Biochemist: The target is the immunity protein Imm1 from Actinomycetes: MITLAGDERHGSKTRDWEIENPGLERIARSIADLDGQRLTEISVTEDEPFRYLSIAGGPDLYLVTGESADGEILQLRDPEAGSEQVQLVCGGQMGVFERSALVTQAQAIDAVSDFLSGFPEGFGDAWSVE

The starting minibinder is: RPEIEEIIVYDEDGREVDARVERARVLEISGNVIVTVRVRAEGRLLLAVFVMPTDGPSVLLPRRSRRYTVYVRLR

In silico complex, binder last:
Amino acid sequence: MITLAGDERHGSKTRDWEIENPGLERIARSIADLDGQRLTEISVTEDEPFRYLSIAGGPDLYLVTGESADGEILQLRDPEAGSEQVQLVCGGQMGVFERSALVTQAQAIDAVSDFLSGFPEGFGDAWSVE
Amino acid sequence: RPEIEEIIVYDEDGREVDARVERARVLEISGNVIVTVRVRAEGRLLLAVFVMPTDGPSVLLPRRSRRYTVYVRLR
């Protein structure tokens, strides 16, 4: 079972939400809805074996991290991006990231597509895997 | 590097509940610390992911997951 979960922030309060067994289209809409203010983070989680992706930030750039079924720590990077520093609100908390640590919406959606398929070709060069 | 000192889970009434920590990790990404905790409380899986600057506070902003609040203290 795959669970899509996210925040919904109203001032200092949050109202979290969940959807069971979402398709890629539903997850993609949730990524597109991230605005770094009201909606700042989603996660896509499988309980058995445990693995997940977290997609945070928005509206233009996203931090994509996760954990594989083998306990490997995942980070999607954009090595072609520049070196500027970017402020991003992730789970209601502001962080400052190198642009190369952030990805576009299309890249985030592709990452989810790969995750849902179980990474059939392994991790590509854009992933940092530890 | 920060280490997780304490993880506490509260229900929607603010009462601490028993929780089993199944995974807890601290990562550094671009000068930020990413803290990931997976806990099971009252039969429910809670995943909380926190992002903060490397020199940030030792207590993370609470993360709600369903009707629970997850607190993490670092040292």
């Amino acid at each position: 079972m795959i669970t899509l979960a996210g925040d919904e922030r109203h001032g200092s309060k949050t109202r979290d939400w969940e959807i069971e067994n979402p398709g890629l289209e539903r997850i993609a809409r949730s990524i597109a809805d991230l605005d770094g203010q009201r909606l700042t983070e989603i996660s896509v989680t499988e309980d058995e074996p445990f693995r997940y992706l977290s997609i945070a930030g928005g509206p233009d750039l996203y931090l994509v991290t996760g954990e594989s079924a083998d306990g490997e720590i995942l980070q999607l990077r954009d090595p072609e991006a520049g070196s500027e520093q970017v402020q991003l609100v992730c789970g209601g908390q502001m962080g400052v990231f190198e642009r190369s640590a952030l990805v576009t919406q299309a890249q985030a959606i592709d990452a989810v597509s790969d995750f849902l398929s179980g990474f059939p070709e392994g991790f590509g060069d854009a992933w940092s895997v530890e | 590097r920060p280490e997780i000192e304490e993880i506490i889970v509260y229900d929607e009434d603010g009462r601490e509940v028993d929780a089993r920590v199944e995974r807890a990790r601290v990562l550094e990404i671009s000068g930020n610390v990413i803290v990931t905790v997976r806990v099971r409380a009252e039969g429910r899986l809670l995943l909380a992911v926190f992002v903060m600057p490397t020199d940030g506070p030792s207590v993370l902003l609470p993360r709600r997951s369903r009707r629970y609040t997850v607190y993490v203290r670092l040292r």

Structural biologist: All the structures and binding effects we discuss are computed predictions rather than bench measurements.

Biochemist: Binder Arg25 reaches target Glu67, Gly71 and Ile73, Leu27 also meets Ile73, and Arg64 grazes target Thr14 and Asp16. Is weaker binding predicted for Arg25→Val/Leu27→Ile/Arg64→Glu?

Structural biologist: No, comparable binding is expected, so the starting design remains the parent sequence. Val25 and Ile27 both touch target Ile73, but the Glu67 salt bridge and Gly71 hydrogen bond go. A new salt bridge from binder Arg63 to target Asp16 may compensate.

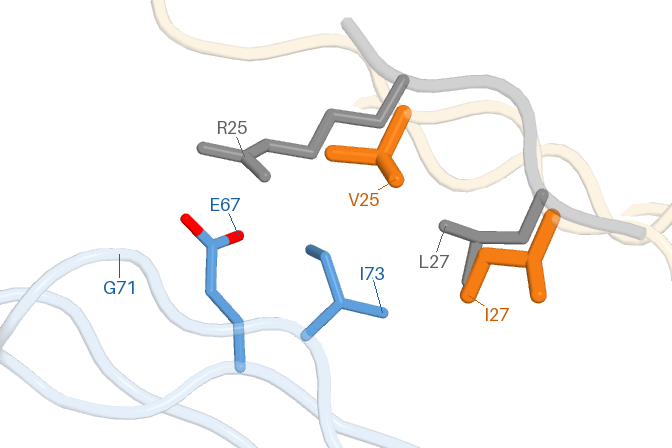
Binder Arg25→Val/Leu27→Ile, old side chains gray and new ones orange, with target Glu67, Gly71 and Ile73 in blue. Dashes in these pictures mark polar contacts in a single prediction; the text follows the consensus of the predictions, so the two can differ.

Biochemist: Binder Ser30, in a loop, rests against target Phe97 and Glu98, while Leu46 has no stable contact. How does Ser30→Asp/Leu46→Asp affect affinity?

Structural biologist: No discernible effect is predicted, and neither mutation is kept. Asp30 hydrogen-bonds to the backbone of target Glu98 but approaches its negative charge, so the effects may cancel. Asp46 stays off the interface.

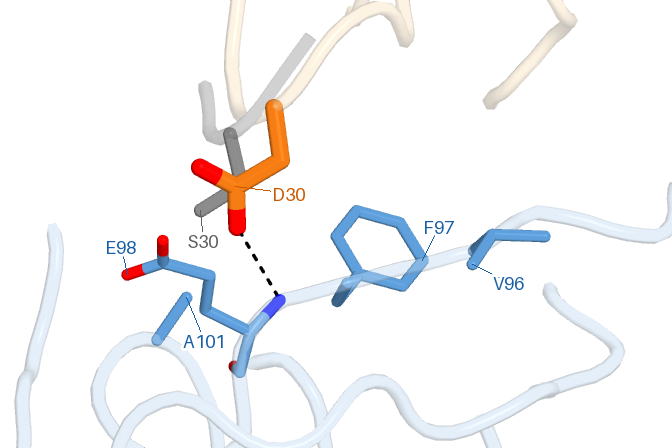
Binder Ser30→Asp, with target Val96, Phe97, Glu98 and Ala101.

Biochemist: What affinity change is expected from Arg64→Gln, where the binder's fifth strand skims target Thr14 and Asp16?

Structural biologist: None to speak of, so the parent sequence stands. Gln64 makes backbone hydrogen bonds with target Asp16, but these bring no evident predicted benefit.

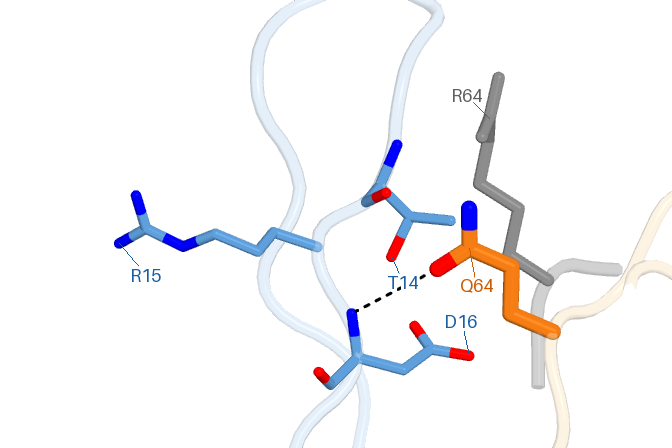
Binder Arg64→Gln, with target Thr14, Arg15 and Asp16.

Biochemist: Binder Leu47, on the fourth strand, leans on target Tyr52. Is binding preserved when it changes alongside Ser30 and Arg64, in Ser30→Lys/Leu47→Val/Arg64→Glu?

Structural biologist: No, predicted binding is reduced, and the candidate is dropped. Its placement on the target is too uncertain to read contacts or blame any one mutation.

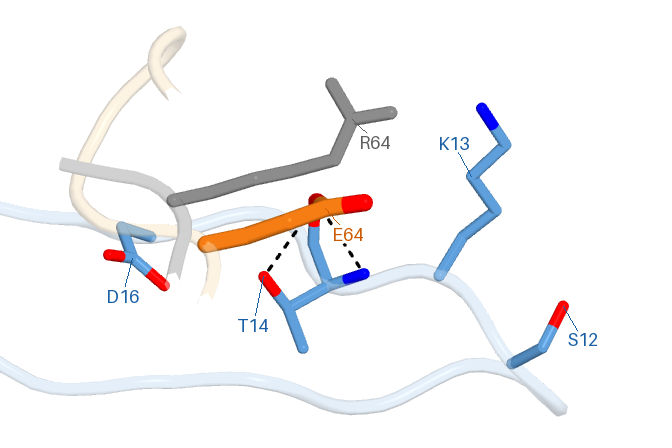
Binder Arg64→Glu, with target Ser12, Lys13, Thr14 and Asp16.

Biochemist: Binder Leu45, on that same strand, lies against target Asp47. Would Leu45→Ala likely compromise the hold?

Structural biologist: Unlikely; the hold is predicted to tighten, and this becomes the parent sequence. Ala45 hardly reaches Asp47, but binder Arg23, Ile29 and Leu47 gain contacts with target Phe50, Leu63 and Thr45, respectively. Perhaps leucine sits awkwardly against the carboxylate, and replacing it lets the binder settle.

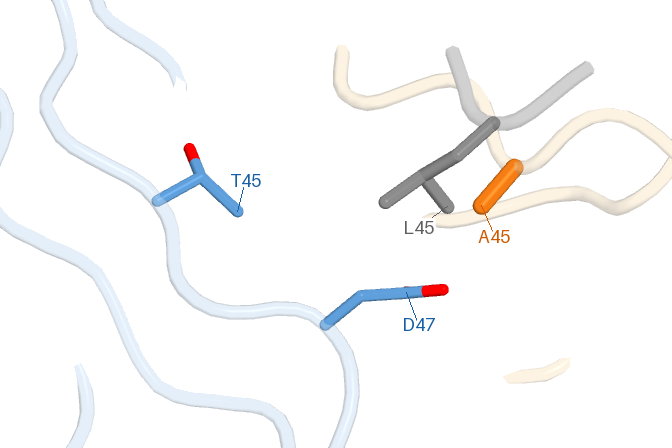
Binder Leu45→Ala, with target Thr45 and Asp47.

Biochemist: Further along, binder Val51 touches target Cys90. Is the Val51→His candidate predicted to bind less well than the parent sequence?

Structural biologist: No, better binding is predicted, and His51 is carried forward. It keeps the Cys90 contact and hydrogen-bonds to target Glu41, which valine's side chain cannot do. That plausibly outweighs two salt bridges lost elsewhere.

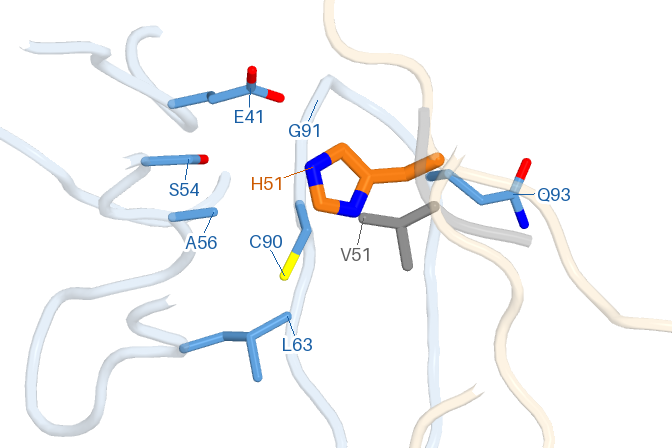
Binder Val51→His, with target residues including Glu41, Cys90 and Gln93.

Biochemist: Binder Arg23 touches target Phe50 and pairs with Glu67, Ser30 meets target Phe97 and Glu98, and His51 bonds to Glu41. How does Arg23→Asn/Ser30→Asp/His51→Val affect affinity?

Structural biologist: Predicted affinity decreases sharply, so the parent sequence stays. Asn23 trades the salt bridge for a hydrogen bond, Asp30 brings like charge near Glu98, and Val51 loses the Glu41 bond. Undoing the histidine gain probably contributes, though the three effects aren't separated.

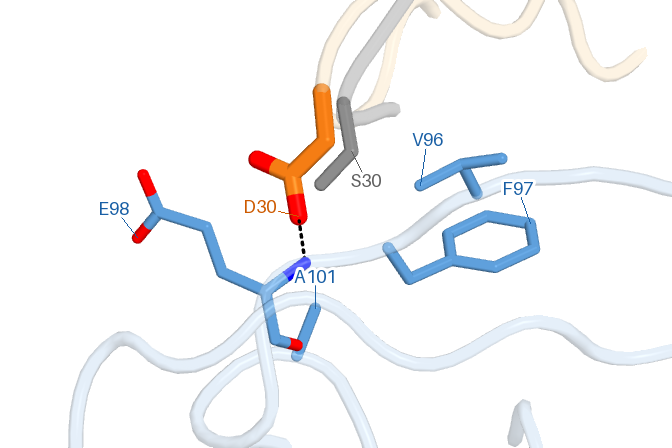
Binder Ser30→Asp, with target Val96, Phe97, Glu98 and Ala101.

Biochemist: Binder Val49 lightly brushes target Glu41, Tyr52 and Ser54, Ser65 skims target Glu18, and Val59 has no lasting contact. What change is expected from Val49→Ile/Val59→Pro/Ser65→Val?

Structural biologist: An increase in predicted affinity, and all three are kept. The larger Ile49 fits against Glu41 and Tyr52, Val65 grazes target Asp16, and Pro59 stays clear of the target. Fuller packing or a stiffer loop could help, but no single mutation can take the credit.

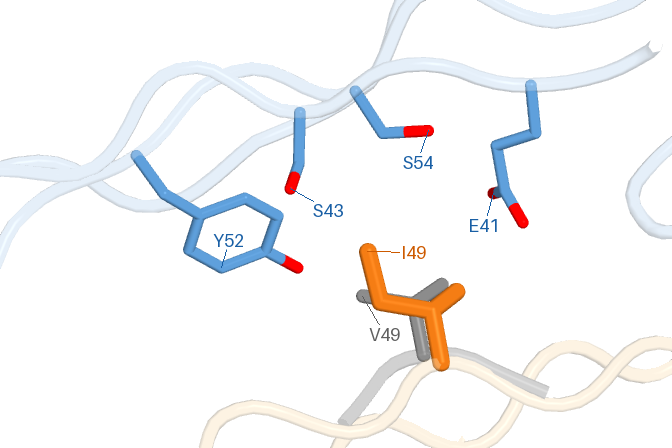
Binder Val49→Ile, with target Glu41, Ser43, Tyr52 and Ser54.

Biochemist: Binder Ile29, on the second strand, nestles among target Leu63, Gln75 and Phe97. Is binding preserved in Ile29→Thr/Ile49→Val, which also shortens the residue against Glu41 and Tyr52?

Structural biologist: No, it's greatly reduced in the prediction, and the candidate is discarded. Thr29 only brushes Gln75, neighboring binder Ser30 loses its contacts, and Val49 retains just Tyr52. A small polar threonine probably suits that largely hydrophobic patch poorly, although either mutation could contribute.

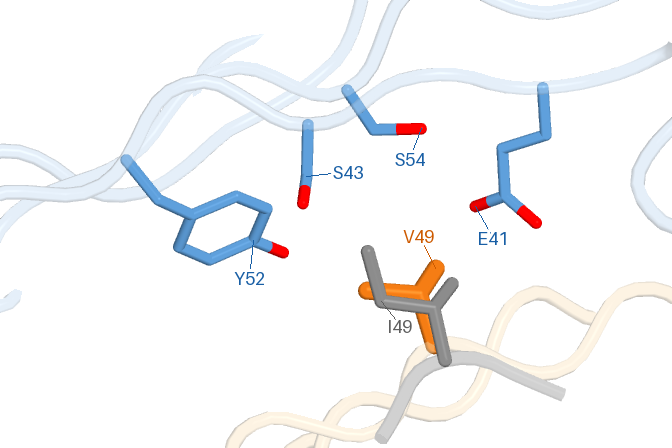
Binder Ile49→Val, with target Glu41, Ser43, Tyr52 and Ser54.

Biochemist: Binder Ile49 and His51 together cover target Glu41, Tyr52, Cys90 and Gln93, and binder Pro53 also meets Gln93. Would Ile49→Ala/His51→Val/Pro53→Ser likely compromise the hold?

Structural biologist: Yes, the modelled hold is far weaker, so none is kept. The binder shifts, and none of the three positions stays in contact. Trimming them together seems to remove an anchor.

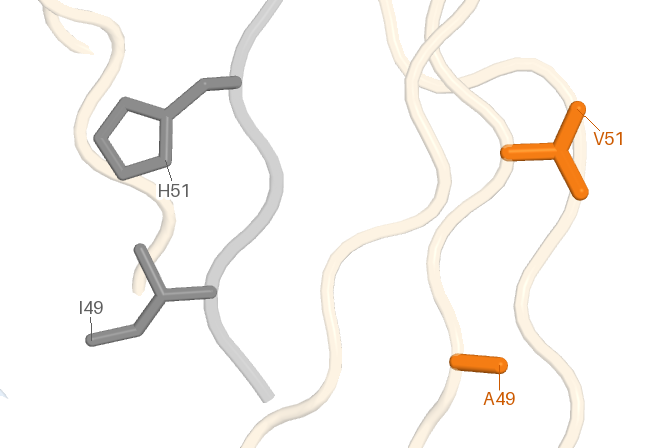
Binder Ile49→Ala/His51→Val, with the old binder laid onto the new pose.

Biochemist: Binder Arg25 and Arg66 form salt bridges with target Glu67 and Glu18, respectively. Is weaker binding expected from Arg25→Ile/Arg66→Lys?

Structural biologist: No, comparable binding is predicted, and the parent sequence is unchanged. Both bridges go, but Ile25 lies against target Glu67 and Ile73, and binder Leu27 reaches target Thr65. Packing may substitute for the charge pairs, or they may contribute little.

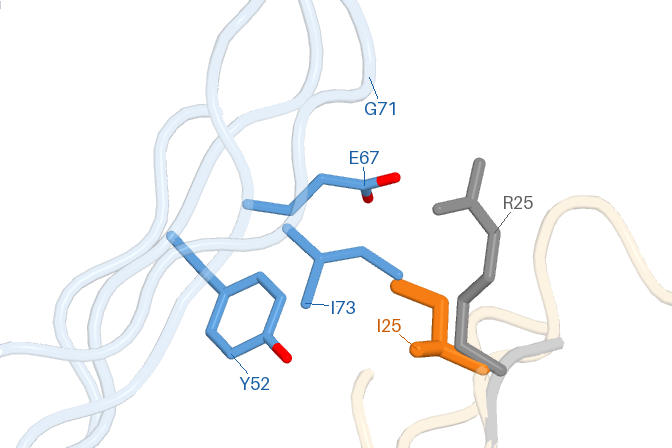
Binder Arg25→Ile, with target Tyr52, Glu67, Gly71 and Ile73.

Biochemist: Binder His51 sits against target Glu41, Cys90 and Gln93. How does His51→Val alone affect affinity?

Structural biologist: Computed affinity decreases steeply, so histidine stays. Valine keeps only Cys90, and binder Ile49 loses Glu41 too. This isolates position 51, and suggests that the ring's reach and its hydrogen bond to Glu41 matter.

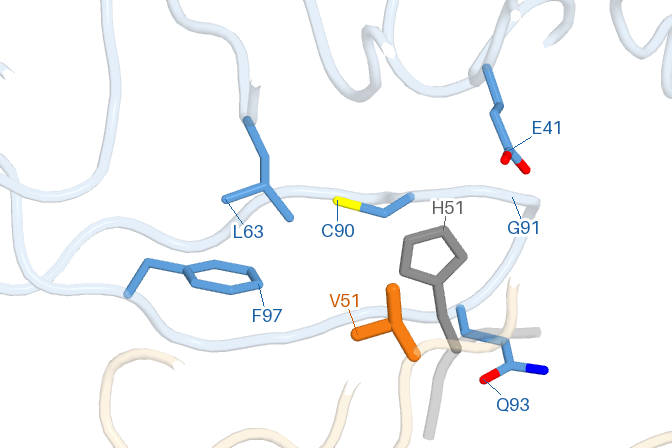
Binder His51→Val, with target residues including Glu41, Cys90 and Gln93.

Biochemist: Binder Arg38, on the third strand, pairs with target Asp47 and touches Phe50, while Ala45 hardly reaches Asp47. What change is expected from Arg38→Glu/Ala45→Ile?

Structural biologist: An affinity increase is expected, and both enter the parent sequence. Both new side chains contact Phe50, though Glu38 gives up Asp47 and sits near negatively charged target Glu67. Ile45 finds an aromatic partner where leucine meets a carboxylate, which may outweigh those costs, but neither mutation is isolated.

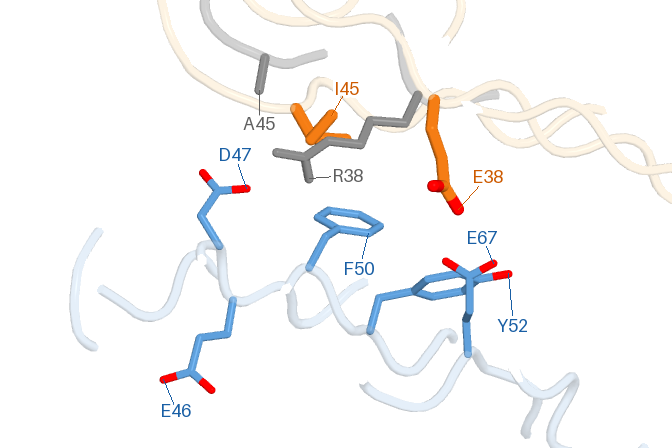
Binder Arg38→Glu/Ala45→Ile, with target residues including Asp47, Phe50 and Glu67.

Biochemist: Binder Ser30 touches target Phe97 and hydrogen-bonds to the Glu98 backbone. Would Ser30→Asp alone likely compromise the hold?

Structural biologist: Unlikely; the predicted hold stays about the same, and serine remains. Aspartate preserves both contacts, which may be why the nearby like charge is tolerated.

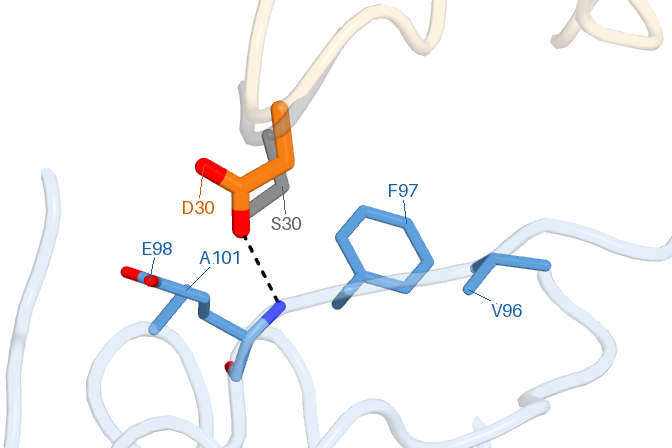
Binder Ser30→Asp, with target Val96, Phe97, Glu98 and Ala101.

Biochemist: Binder Ile49 now rests only on target Glu41. Is the Ile49→Val candidate expected to bind less well?

Structural biologist: No, comparable binding is predicted, and isoleucine stays. Valine still reaches Glu41. This points to Ile29→Thr as the likelier cause of the Ile29→Thr/Ile49→Val loss, although the parent sequence has since changed.

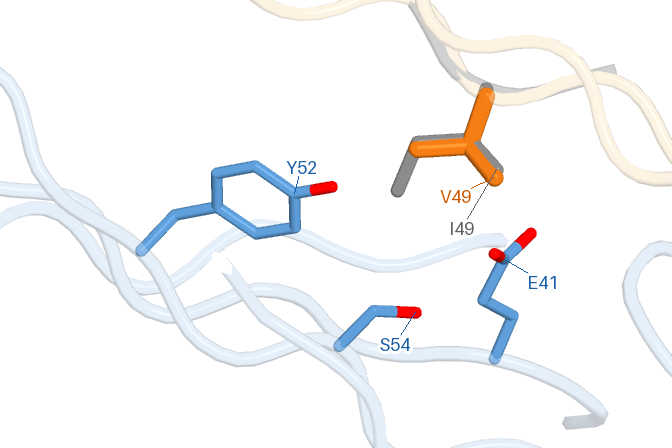
Binder Ile49→Val, with target Glu41, Tyr52 and Ser54.

Biochemist: Binder Arg40 makes only glancing contact with target Glu48. How does Arg40→Tyr affect affinity?

Structural biologist: There is no discernible predicted effect, and it isn't adopted. Tyr40 finds no stable partner, while binder Arg44 picks up a salt bridge with target Asp47. Position 40 looks peripheral here.

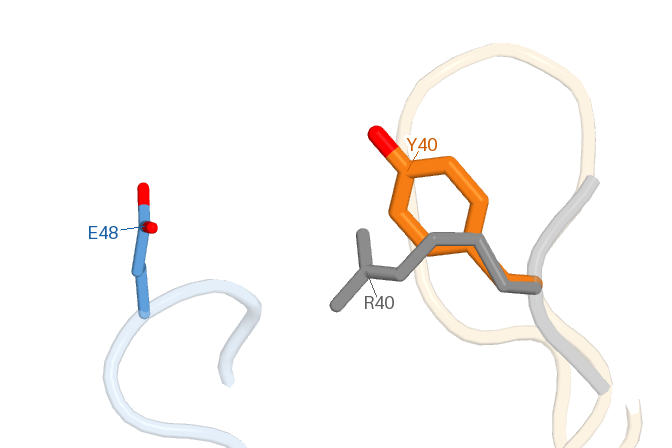
Binder Arg40→Tyr, with target Glu48.

Biochemist: Binder Pro53, in a loop, now just skims target Gln93. What affinity change is expected from Pro53→Leu?

Structural biologist: None to speak of is predicted, so proline remains. Leu53 doesn't engage the target, but binder Met52 gains contacts with target Gln93 and Gly95, possibly covering a small loss.

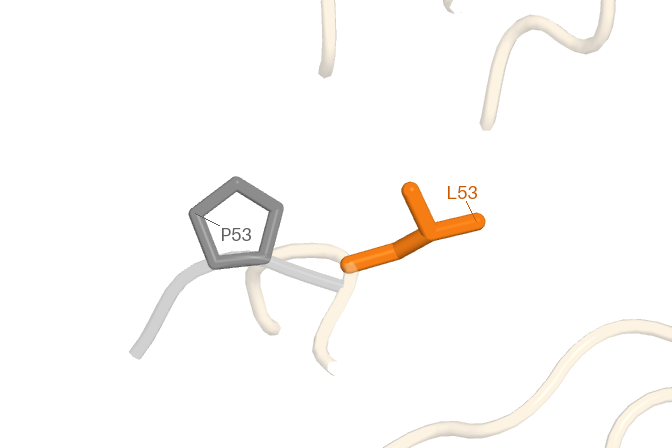
Binder Pro53→Leu, with the old binder laid onto the new pose.

Biochemist: Binder Leu47 lies against target Thr45 and Tyr52. Is binding preserved with Leu47→Met?

Structural biologist: No, predicted binding is reduced, and leucine stays. Methionine keeps Tyr52 but swaps Thr45 for target Phe50, and binder His51 sits less snugly against target Glu41. Branched leucine probably fits this spot better than a longer, more flexible chain.

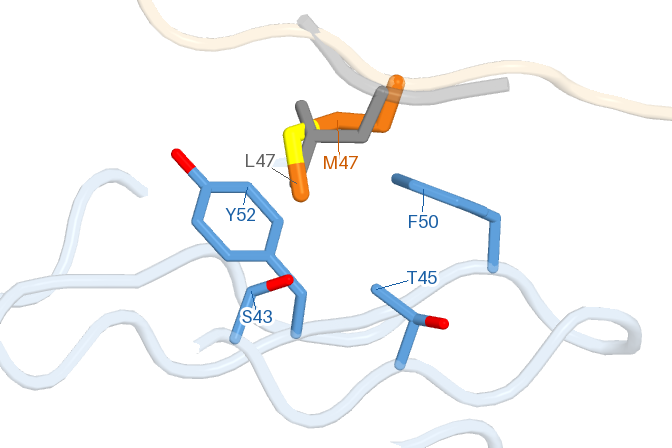
Binder Leu47→Met, with target Ser43, Thr45, Phe50 and Tyr52.

Biochemist: Which candidate comes out best overall?

Structural biologist: The one carrying Arg38→Glu/Leu45→Ile/Val49→Ile/Val51→His/Val59→Pro/Ser65→Val. It is predicted to bind far better than the start, with a confidently modelled interface: RPEIEEIIVYDEDGREVDARVERARVLEISGNVIVTVEVRAEGRILLAIFHMPTDGPSPLLPRRVRRYTVYVRLR

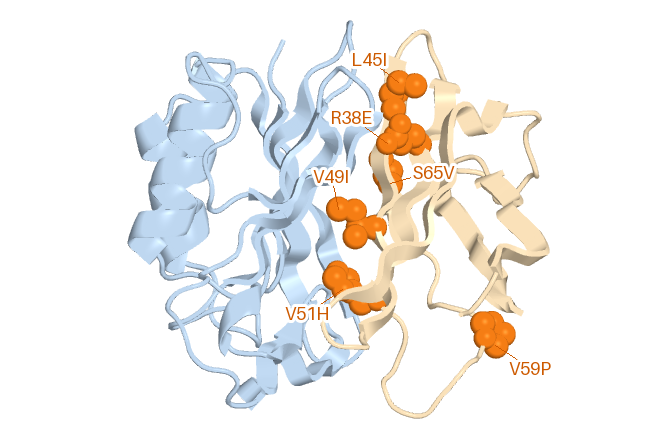
The final complex, with the target pale blue, the binder pale orange and side chains that differ from the start as orange spheres.

Biochemist: So what does this target want from a binder?

Structural biologist: The predictions favor hydrophobic strand residues around a polar anchor. The clearest preference is histidine at binder position 51, hydrogen-bonding to target Glu41 beside Cys90 and Gln93. They also favor leucine at 47 against target Thr45 and Tyr52, and probably isoleucine at 29 against target Leu63 and Phe97. Binder Glu38 and Ile45 are favored as a pair beside target Phe50, while position 49 accepts isoleucine or valine.

The mutations to avoid are valine at 51, methionine at 47, probably a small polar residue at 29, and trimming 49, 51 and 53 together. Binder positions 25, 30, 40, 53, 64 and 66 each tolerate some substitution. Although this target surface is rich in acidic residues, several salt bridges can go without a net predicted cost, so close fit appears to matter more than positive charge.